Tuning a Minibinder Against an FtsK Gamma Domain

The surface covered by the binder combined a loop bearing a tryptophan with neighboring helices, where nonpolar side chains lay among charged ones. It belonged to an FtsK gamma domain-containing protein from the Bacillus cereus group. All structures and binding effects described here were computed, not measured at the bench.

Target sequence: MGDEFNDVRKINEDMNRLYKFAKQEVIEQQVASVSFLQRKFWIGYIMAYEMMGKIKRTIEETLSEMVQ

Starting minibinder, 93 residues: PSDFQLFMKLSKKYGIVTVADLKEVKEENGAAEAFKYVVKNAKNMVAKISTNDNADKEDLKEAFKLYKIFKKISKNKSKEELAEIFEKGLKEV

In silico complex, binder last:
């Protein structure tokens, strides 16, 4: 098994942890700002915008399930 | 094309960072720190491409190669050298 597969897997694990932490911060601080994500995680605008959208959809799905 | 130009080409293709992002980081933190931002976002590029089912596999290989190259440069070069590399790269795009 090549070192490249392990390296990419670890990078993806880091990104998943980053996403989970970002979601927690948005929920706890009630901040829905793209610039907050850009500065907190040191990412570009497009990635921050896409990350915020994913977080909002996940929150909406969770709330919808609770009402169902 | 240079490594920096390829990084920006893939960044545009996969929505990682823009020239505006790079200029803003340089203005706020300096060119050496802006190169570290490039390293960070080359890592983010690998993650984003690797999880995109529609991505070109050759783009993943190139993104990973760029990340390793930039990480090595950041580890082995002085602050002044990183600033020079970043400024040269920024002028190429």
């Amino acid at each position: 098994m090549g070192d490249e597969f392990n390296d990419v897997r670890k990078i993806n694990e880091d990104m998943n942890r980053l996403y989970k932490f970002a979601k927690q911060e948005v929920i706890e601080q009630q901040v829905a700002s793209v610039s907050f994500l850009q500065r907190k995680f040191w990412i570009g605008y497009i990635m921050a915008y896409e990350m915020m959208g994913k977080i909002k959809r996940t929150i909406e799905e969770t709330l919808s399930e609770m009402v169902q | 094309p240079s490594d920096f130009q390829l990084f920006m080409k893939l960044s545009k293709k996969y929505g990682i960072v823009t020239v505006a992002d790079l200029k803003e980081v340089k203005e706020e933190n300096g060119a050496a720190e802006a190169f570290k931002y490039v390293v960070k976002n080359a890592k983010n590029m690998v993650a984003k491409i690797s999880t995109n089912d529609n991505a070109d596999k050759e783009d993943l290989k190139e993104a990973f190669k760029l990340y390793k190259i930039f990480k090595k440069i950041s580890k082995n070069k002085s602050k002044e050298e990183l600033a020079e590399i970043f400024e040269k790269g920024l002028k190429e795009v």

In the starting model, binder helix 2 faced target Arg39 and the loop from Trp42 to Gly44. Helix 3 ran from that loop across target Met47, Met15 and Ile11, and helix 4 covered the stretch from target Glu4 to Ile11. Each variant was built from, and compared with, the best design so far, called the template.

Predicted binding improved after the swap E24R. In binder helix 2, Glu24 had formed a salt bridge with target Arg39, whereas Arg24 put a like charge beside it, which does not explain a gain. Binder Asp21, however, acquired a hydrogen bond to target Gln38, which may have compensated. This variant became the template.

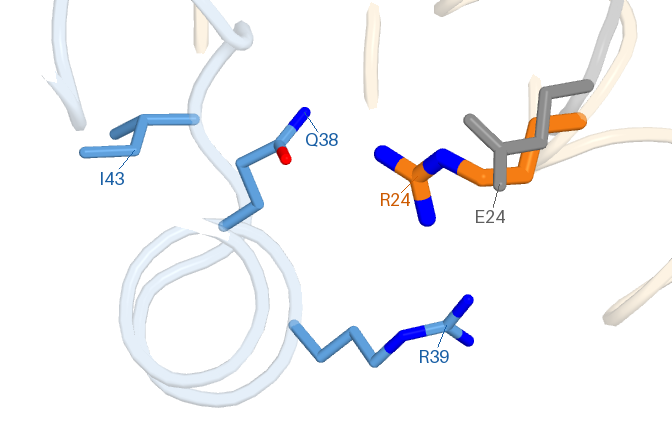
E24R beside target Gln38, Arg39 and Ile43, with the old side chain gray, the new one orange and target residues blue. Dashes in these pictures mark polar contacts in a single prediction; the text counts only contacts that most of the models share.

The modelled interaction of the E28A, N41D, K48M and S50D variant lost much of the template's strength. Binder Glu28 and Lys48 had paired with target Arg39 and Glu50, while Asn41 and Ser50 had hydrogen-bonded to the target's Trp42 backbone and Asn12. No reliable pose emerged, but removing the charges behind those salt bridges was a plausible cause.

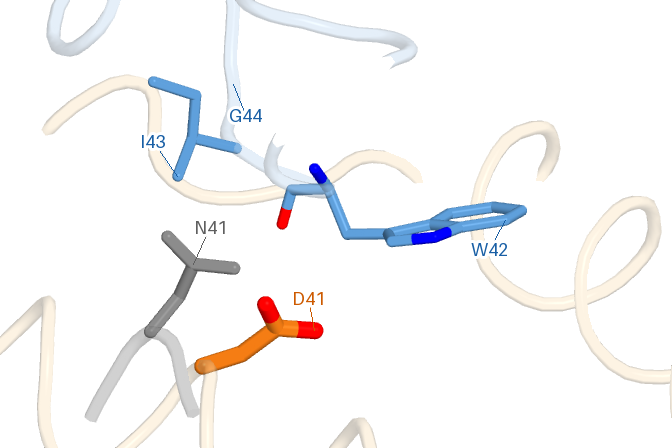
N41D beside target Trp42, Ile43 and Gly44.

For E28F, A47S, F64L and Y67H, the computed verdict was strongly unfavorable. Besides removing the binder's Glu28 charge, the swaps altered Ala47, which had rested on target Met15, and the helix 4 rings that had covered target Ile11. The binder's placement became uncertain, and no single swap could be blamed.

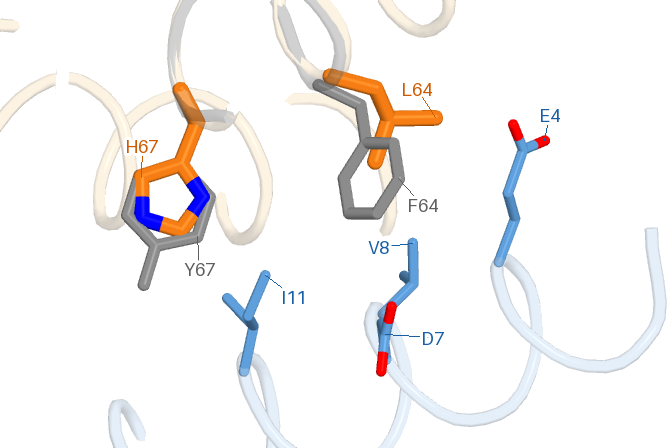
F64L and Y67H, laid onto the template's pose, with target Glu4, Asp7, Val8 and Ile11.

Predicted engagement waned sharply with E28Q, E33Y, K40L and K48R. Binder Lys40 had lain against target Trp42, with Glu33 just grazing it. Arginine preserved the charge facing target Glu50, but glutamine could not replace the salt bridge to target Arg39. The new contacts could not be modelled with confidence.

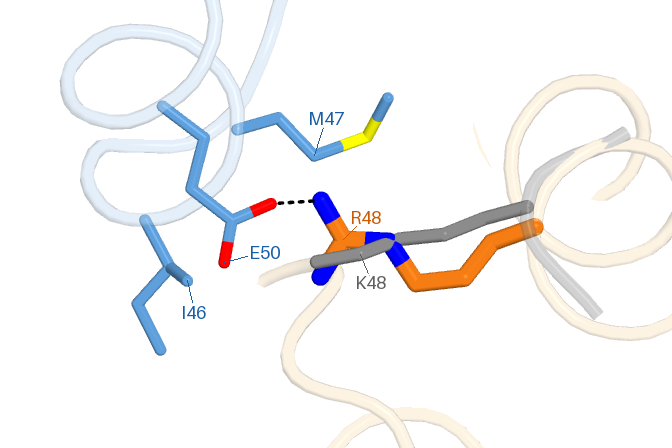
K48R beside target Ile46, Met47 and Glu50.

Computed binding deteriorated after E28K alone. The salt bridge from binder helix 2 to target Arg39 gave way to neighboring positive charges, and a contact gained between binder Val25 and target Trp42 did not make up for it. Since charge reversal had helped at position 24, Glu28 appeared to be the more valuable partner for that arginine.

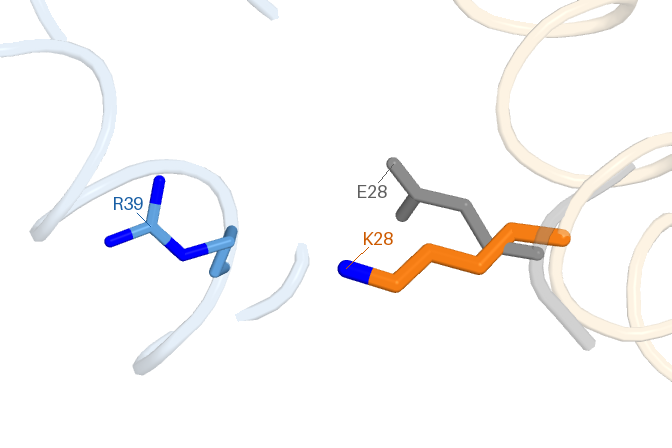
E28K beside target Arg39.

The G15R, I16L, D21E and K36E variant lost a great deal of predicted strength. Binder loop residues Gly15 and Ile16 had bordered target Met47, and Lys36 had leaned on target Trp42. Binder Asp21 had sat against target Gly44, hydrogen-bonding to Gln38 and the Tyr45 backbone. The longer glutamate may have spoiled that fit, though there was no dependable pose to check.

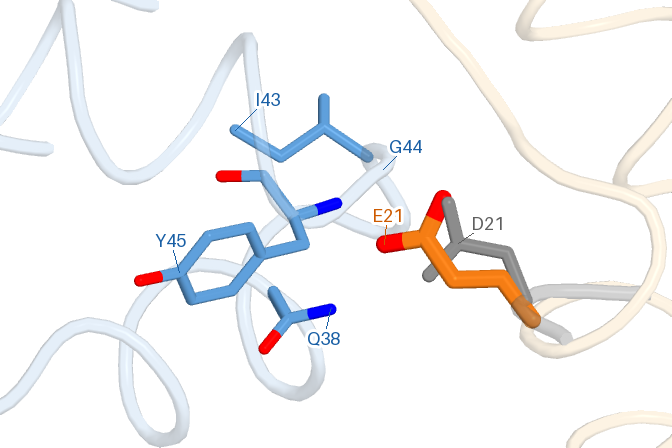
D21E, laid onto the template's pose, with target Gln38, Gly44 and Tyr45.

For R24E, Y37F, K40L and N41Q, the predicted verdict was roughly neutral. Binder Glu24 regained its salt bridge to target Arg39. In helix 3, Phe37 stayed against target Trp42 and Ile43 but, lacking a hydroxyl, lost the hydrogen bond to the Ile43 backbone. Leu40 and Gln41 preserved their predecessors' contacts with Trp42. Elsewhere, binder Asp21 let go of target Gln38, and Lys36 of Trp42. Gains and losses may have cancelled, and the template still carried only E24R.

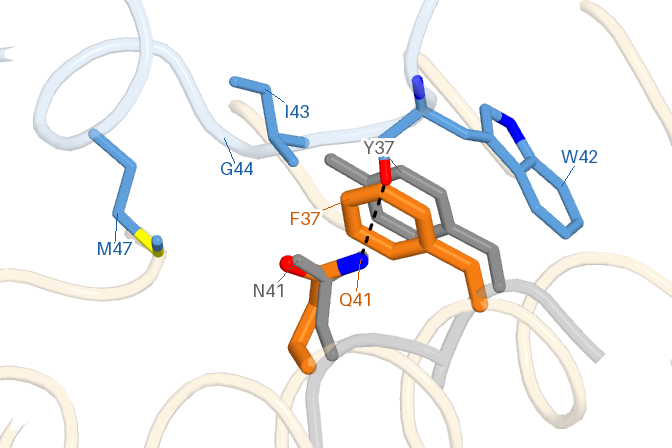
Y37F and N41Q beside target Trp42, Ile43, Gly44 and Met47.

Modelled engagement fell steeply with E28L, N29W, K43V and N44S. The swaps removed binder charges that had paired with target Arg39 and Asp14, added bulk at the edge of target Trp42, and shortened the side chain lying on target Met15 and Met47. Any of these could have mattered, as the binder found no convincing position.

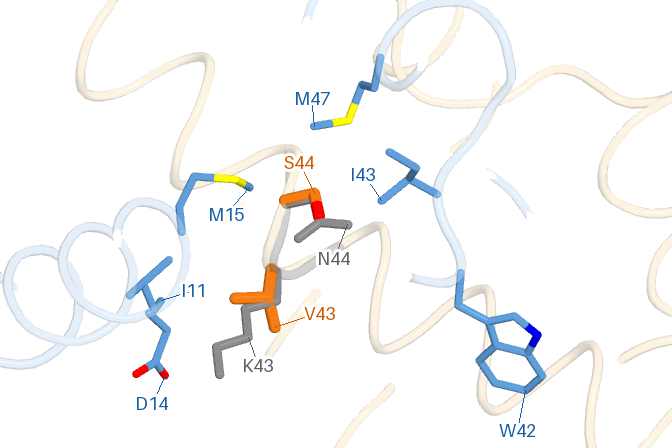
N44S and K43V, laid onto the template's pose, with target Ile11, Asp14, Met15 and Met47.

Predicted binding improved after K40F, N44I, E80K and E84K. In binder helix 3, Phe40 kept the contact with target Trp42 and also reached Leu18, while Ile44 retained target Met15 and Met47 and added Ile43. Binder Glu33 settled against Trp42 and Lys48 against Met47, which binder Ile16 released. Positions 80 and 84, in helix 5, made no lasting target contact before or after. Better nonpolar packing was thus the likeliest explanation, although no swap was isolated here. All four entered the template.

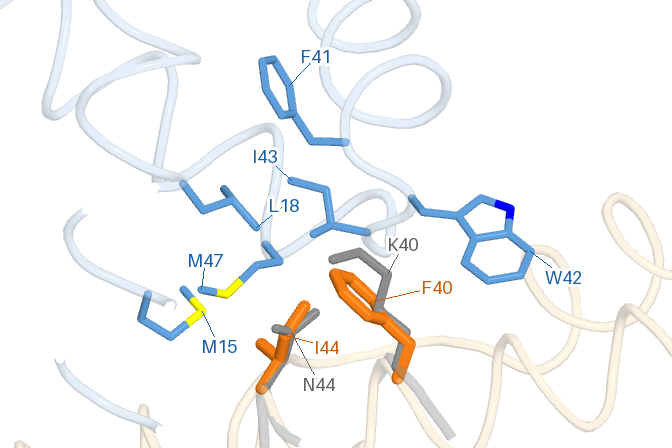
N44I and K40F among target Met15, Leu18, Trp42, Ile43 and Met47.

The computed interaction of the D21E, Y37F, N41A and Y67F variant was far weaker than the template's. Binder Asp21, Tyr37 and Asn41 had all hydrogen-bonded to backbone in or beside the target loop, and Tyr67 had touched target Ile11. No trustworthy pose remained. Y37F had been tolerated alongside Gln41, so disturbing several polar anchors together may have been the problem.

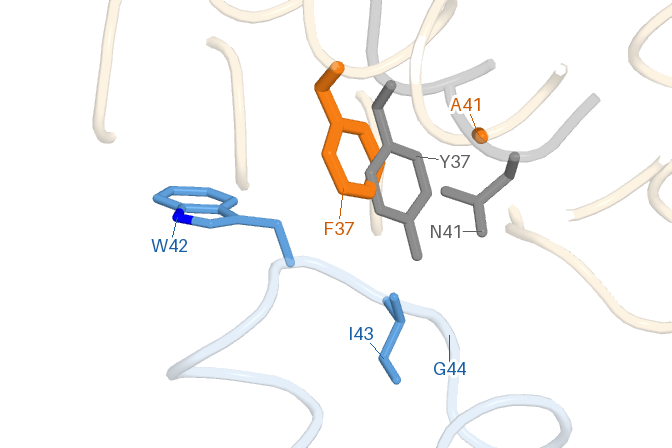
Y37F and N41A beside target Trp42, Ile43 and Gly44.

For E33Y, the modelled verdict was unfavorable. The tyrosine in binder helix 3 lay against target Trp42, as the glutamate had, and even added a hydrogen bond to it. Across the interface, however, binder Lys68 lost its salt bridge to target Asp7. The local gain may have come at the expense of the overall fit.

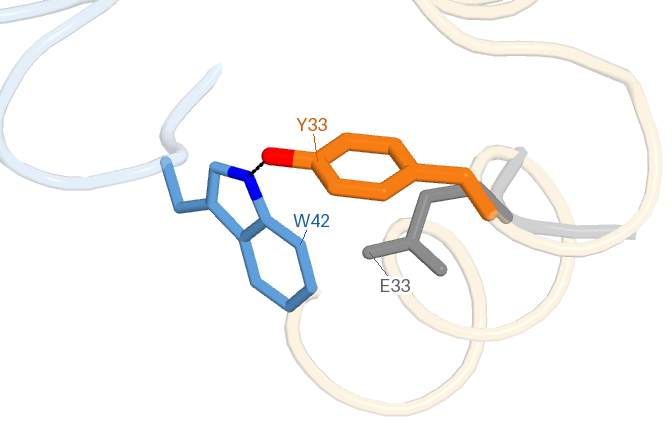
E33Y beside target Trp42.

Expected engagement waned greatly with D21S, Y37A, V46R and A47E. Binder Asp21 and Tyr37, which had gripped the target loop, were cut short, and charges replaced the small nonpolar side chains facing target Ile11 and Met15. Burying charge against such residues is generally costly, but the pose was too uncertain to confirm that cause.

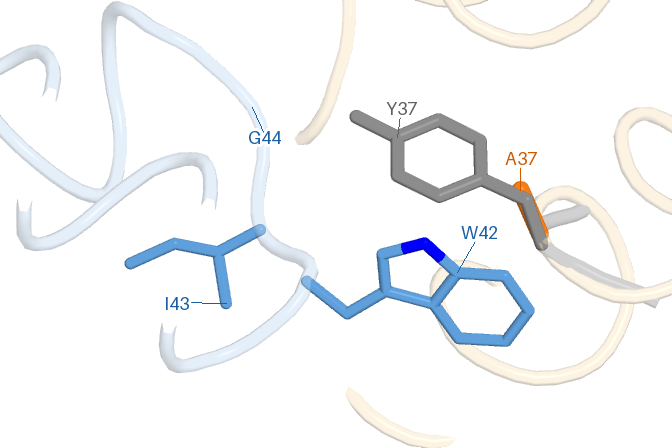
Y37A, laid onto the template's pose, with target Trp42, Ile43 and Gly44.

Predicted binding deteriorated after F40I. Binder Ile40 still touched target Trp42 but no longer reached Leu18, and Trp42 traded its contact with binder Glu33 for one with Val25. This single swap suggested that nonpolar character was not enough, and that the ring's size or flat face mattered.

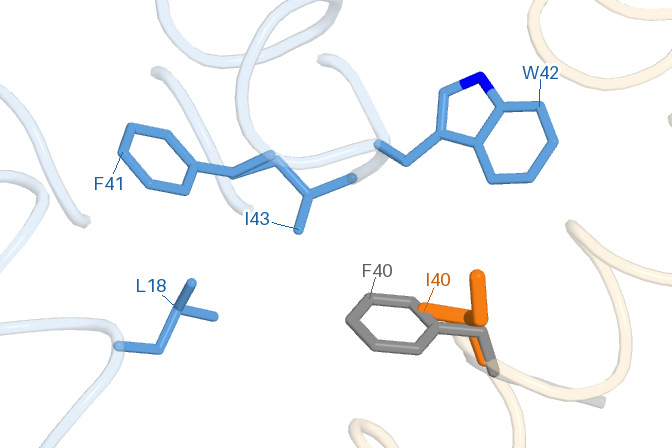
F40I beside target Leu18, Phe41, Trp42 and Ile43.

The D21S, T51V, F64S and K68E variant lost much of the template's modelled strength. It shortened binder Asp21, altered Thr51 at the fringe of target Asn12, and removed the ring covering target Glu4, Asp7 and Val8. It also reversed the charge paired with Asp7. Lost packing and repulsion were both plausible, but the binder could not be placed reliably.

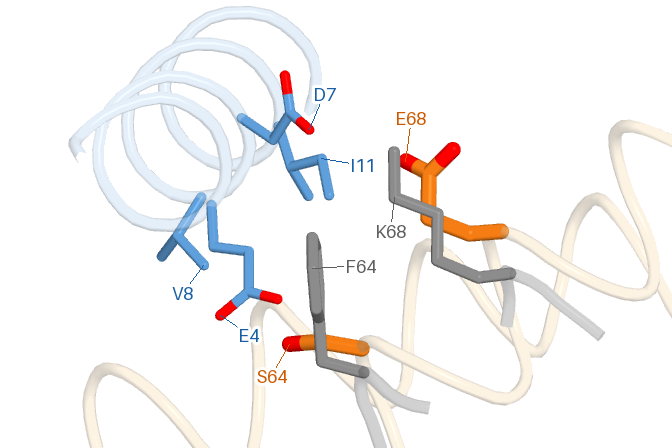
F64S and K68E beside target Glu4, Asp7, Val8 and Ile11.

For D3N, V39A, F64L and K65R, the computed verdict was favorable. In binder helix 4, Leu64 touched only target Glu4, giving up the phenylalanine's contacts with Asp7 and Val8. The other swapped positions had no persistent target contact in either form. The contacts did not explain the gain. All four swaps joined the template.

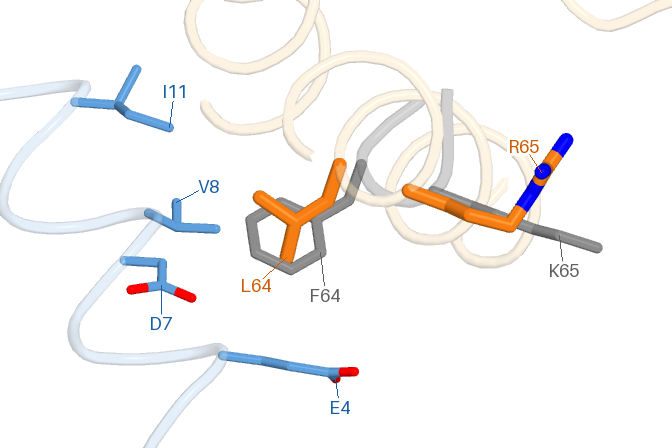
F64L and K65R with target Glu4, Asp7, Val8 and Ile11.

Predicted engagement waned sharply with K48M. Methionine in binder helix 3 preserved the lysine's contact with target Met47 but lost the salt bridge to Glu50, which pointed to the charge as the important feature. Arginine, also positive, had been tried only amid other swaps, so its suitability stayed unknown.

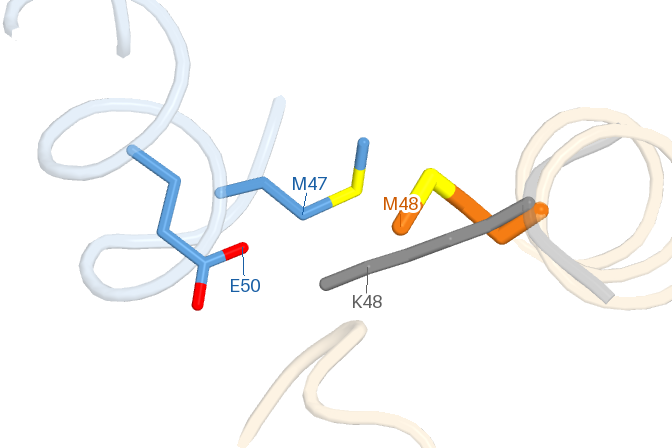
K48M beside target Met47 and Glu50.

The best design overall carried D3N, E24R, V39A, K40F, N44I, F64L, K65R, E80K and E84K. It was predicted to bind far better than the start, with a confidently modelled interface.

Final sequence: PSNFQLFMKLSKKYGIVTVADLKRVKEENGAAEAFKYVAFNAKIMVAKISTNDNADKEDLKEALRLYKIFKKISKNKSKKELAKIFEKGLKEV

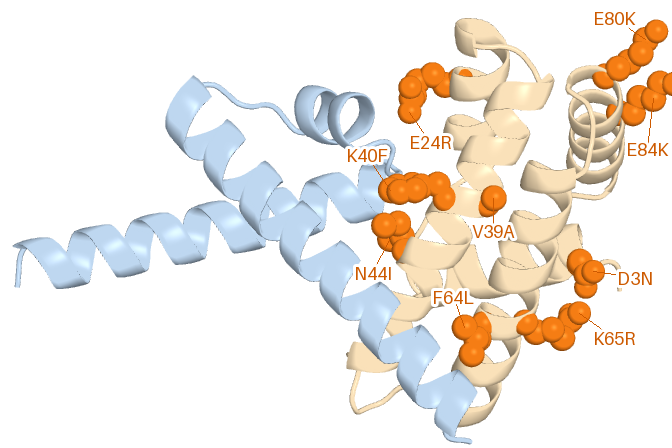
The final complex, with the target pale blue, the binder pale orange and side chains that differ from the start as orange spheres.

The predictions favored a nonpolar center on binder helix 3: aromatic rings at 37 and 40 against target Trp42, isoleucine at 44 among target Met15, Ile43 and Met47, and small side chains at 46 and 47. Around it, they favored an acid at binder position 28 for target Arg39 and lysine at 48 for target Glu50. Single swaps supported binder Glu28, Phe40 and Lys48, along with Glu33 over tyrosine and, less intuitively, Arg24 over glutamate.

On weaker evidence from grouped swaps, the predictions favored keeping binder Asp21, Tyr37 and an amide at 41 for hydrogen bonds to the target backbone, and Lys43 and Lys68 for target Asp14 and Asp7. The changes to avoid were removing or reversing the charges at 28 and 48, placing charges against target Ile11 and Met15, and disturbing several anchors to the target loop at once.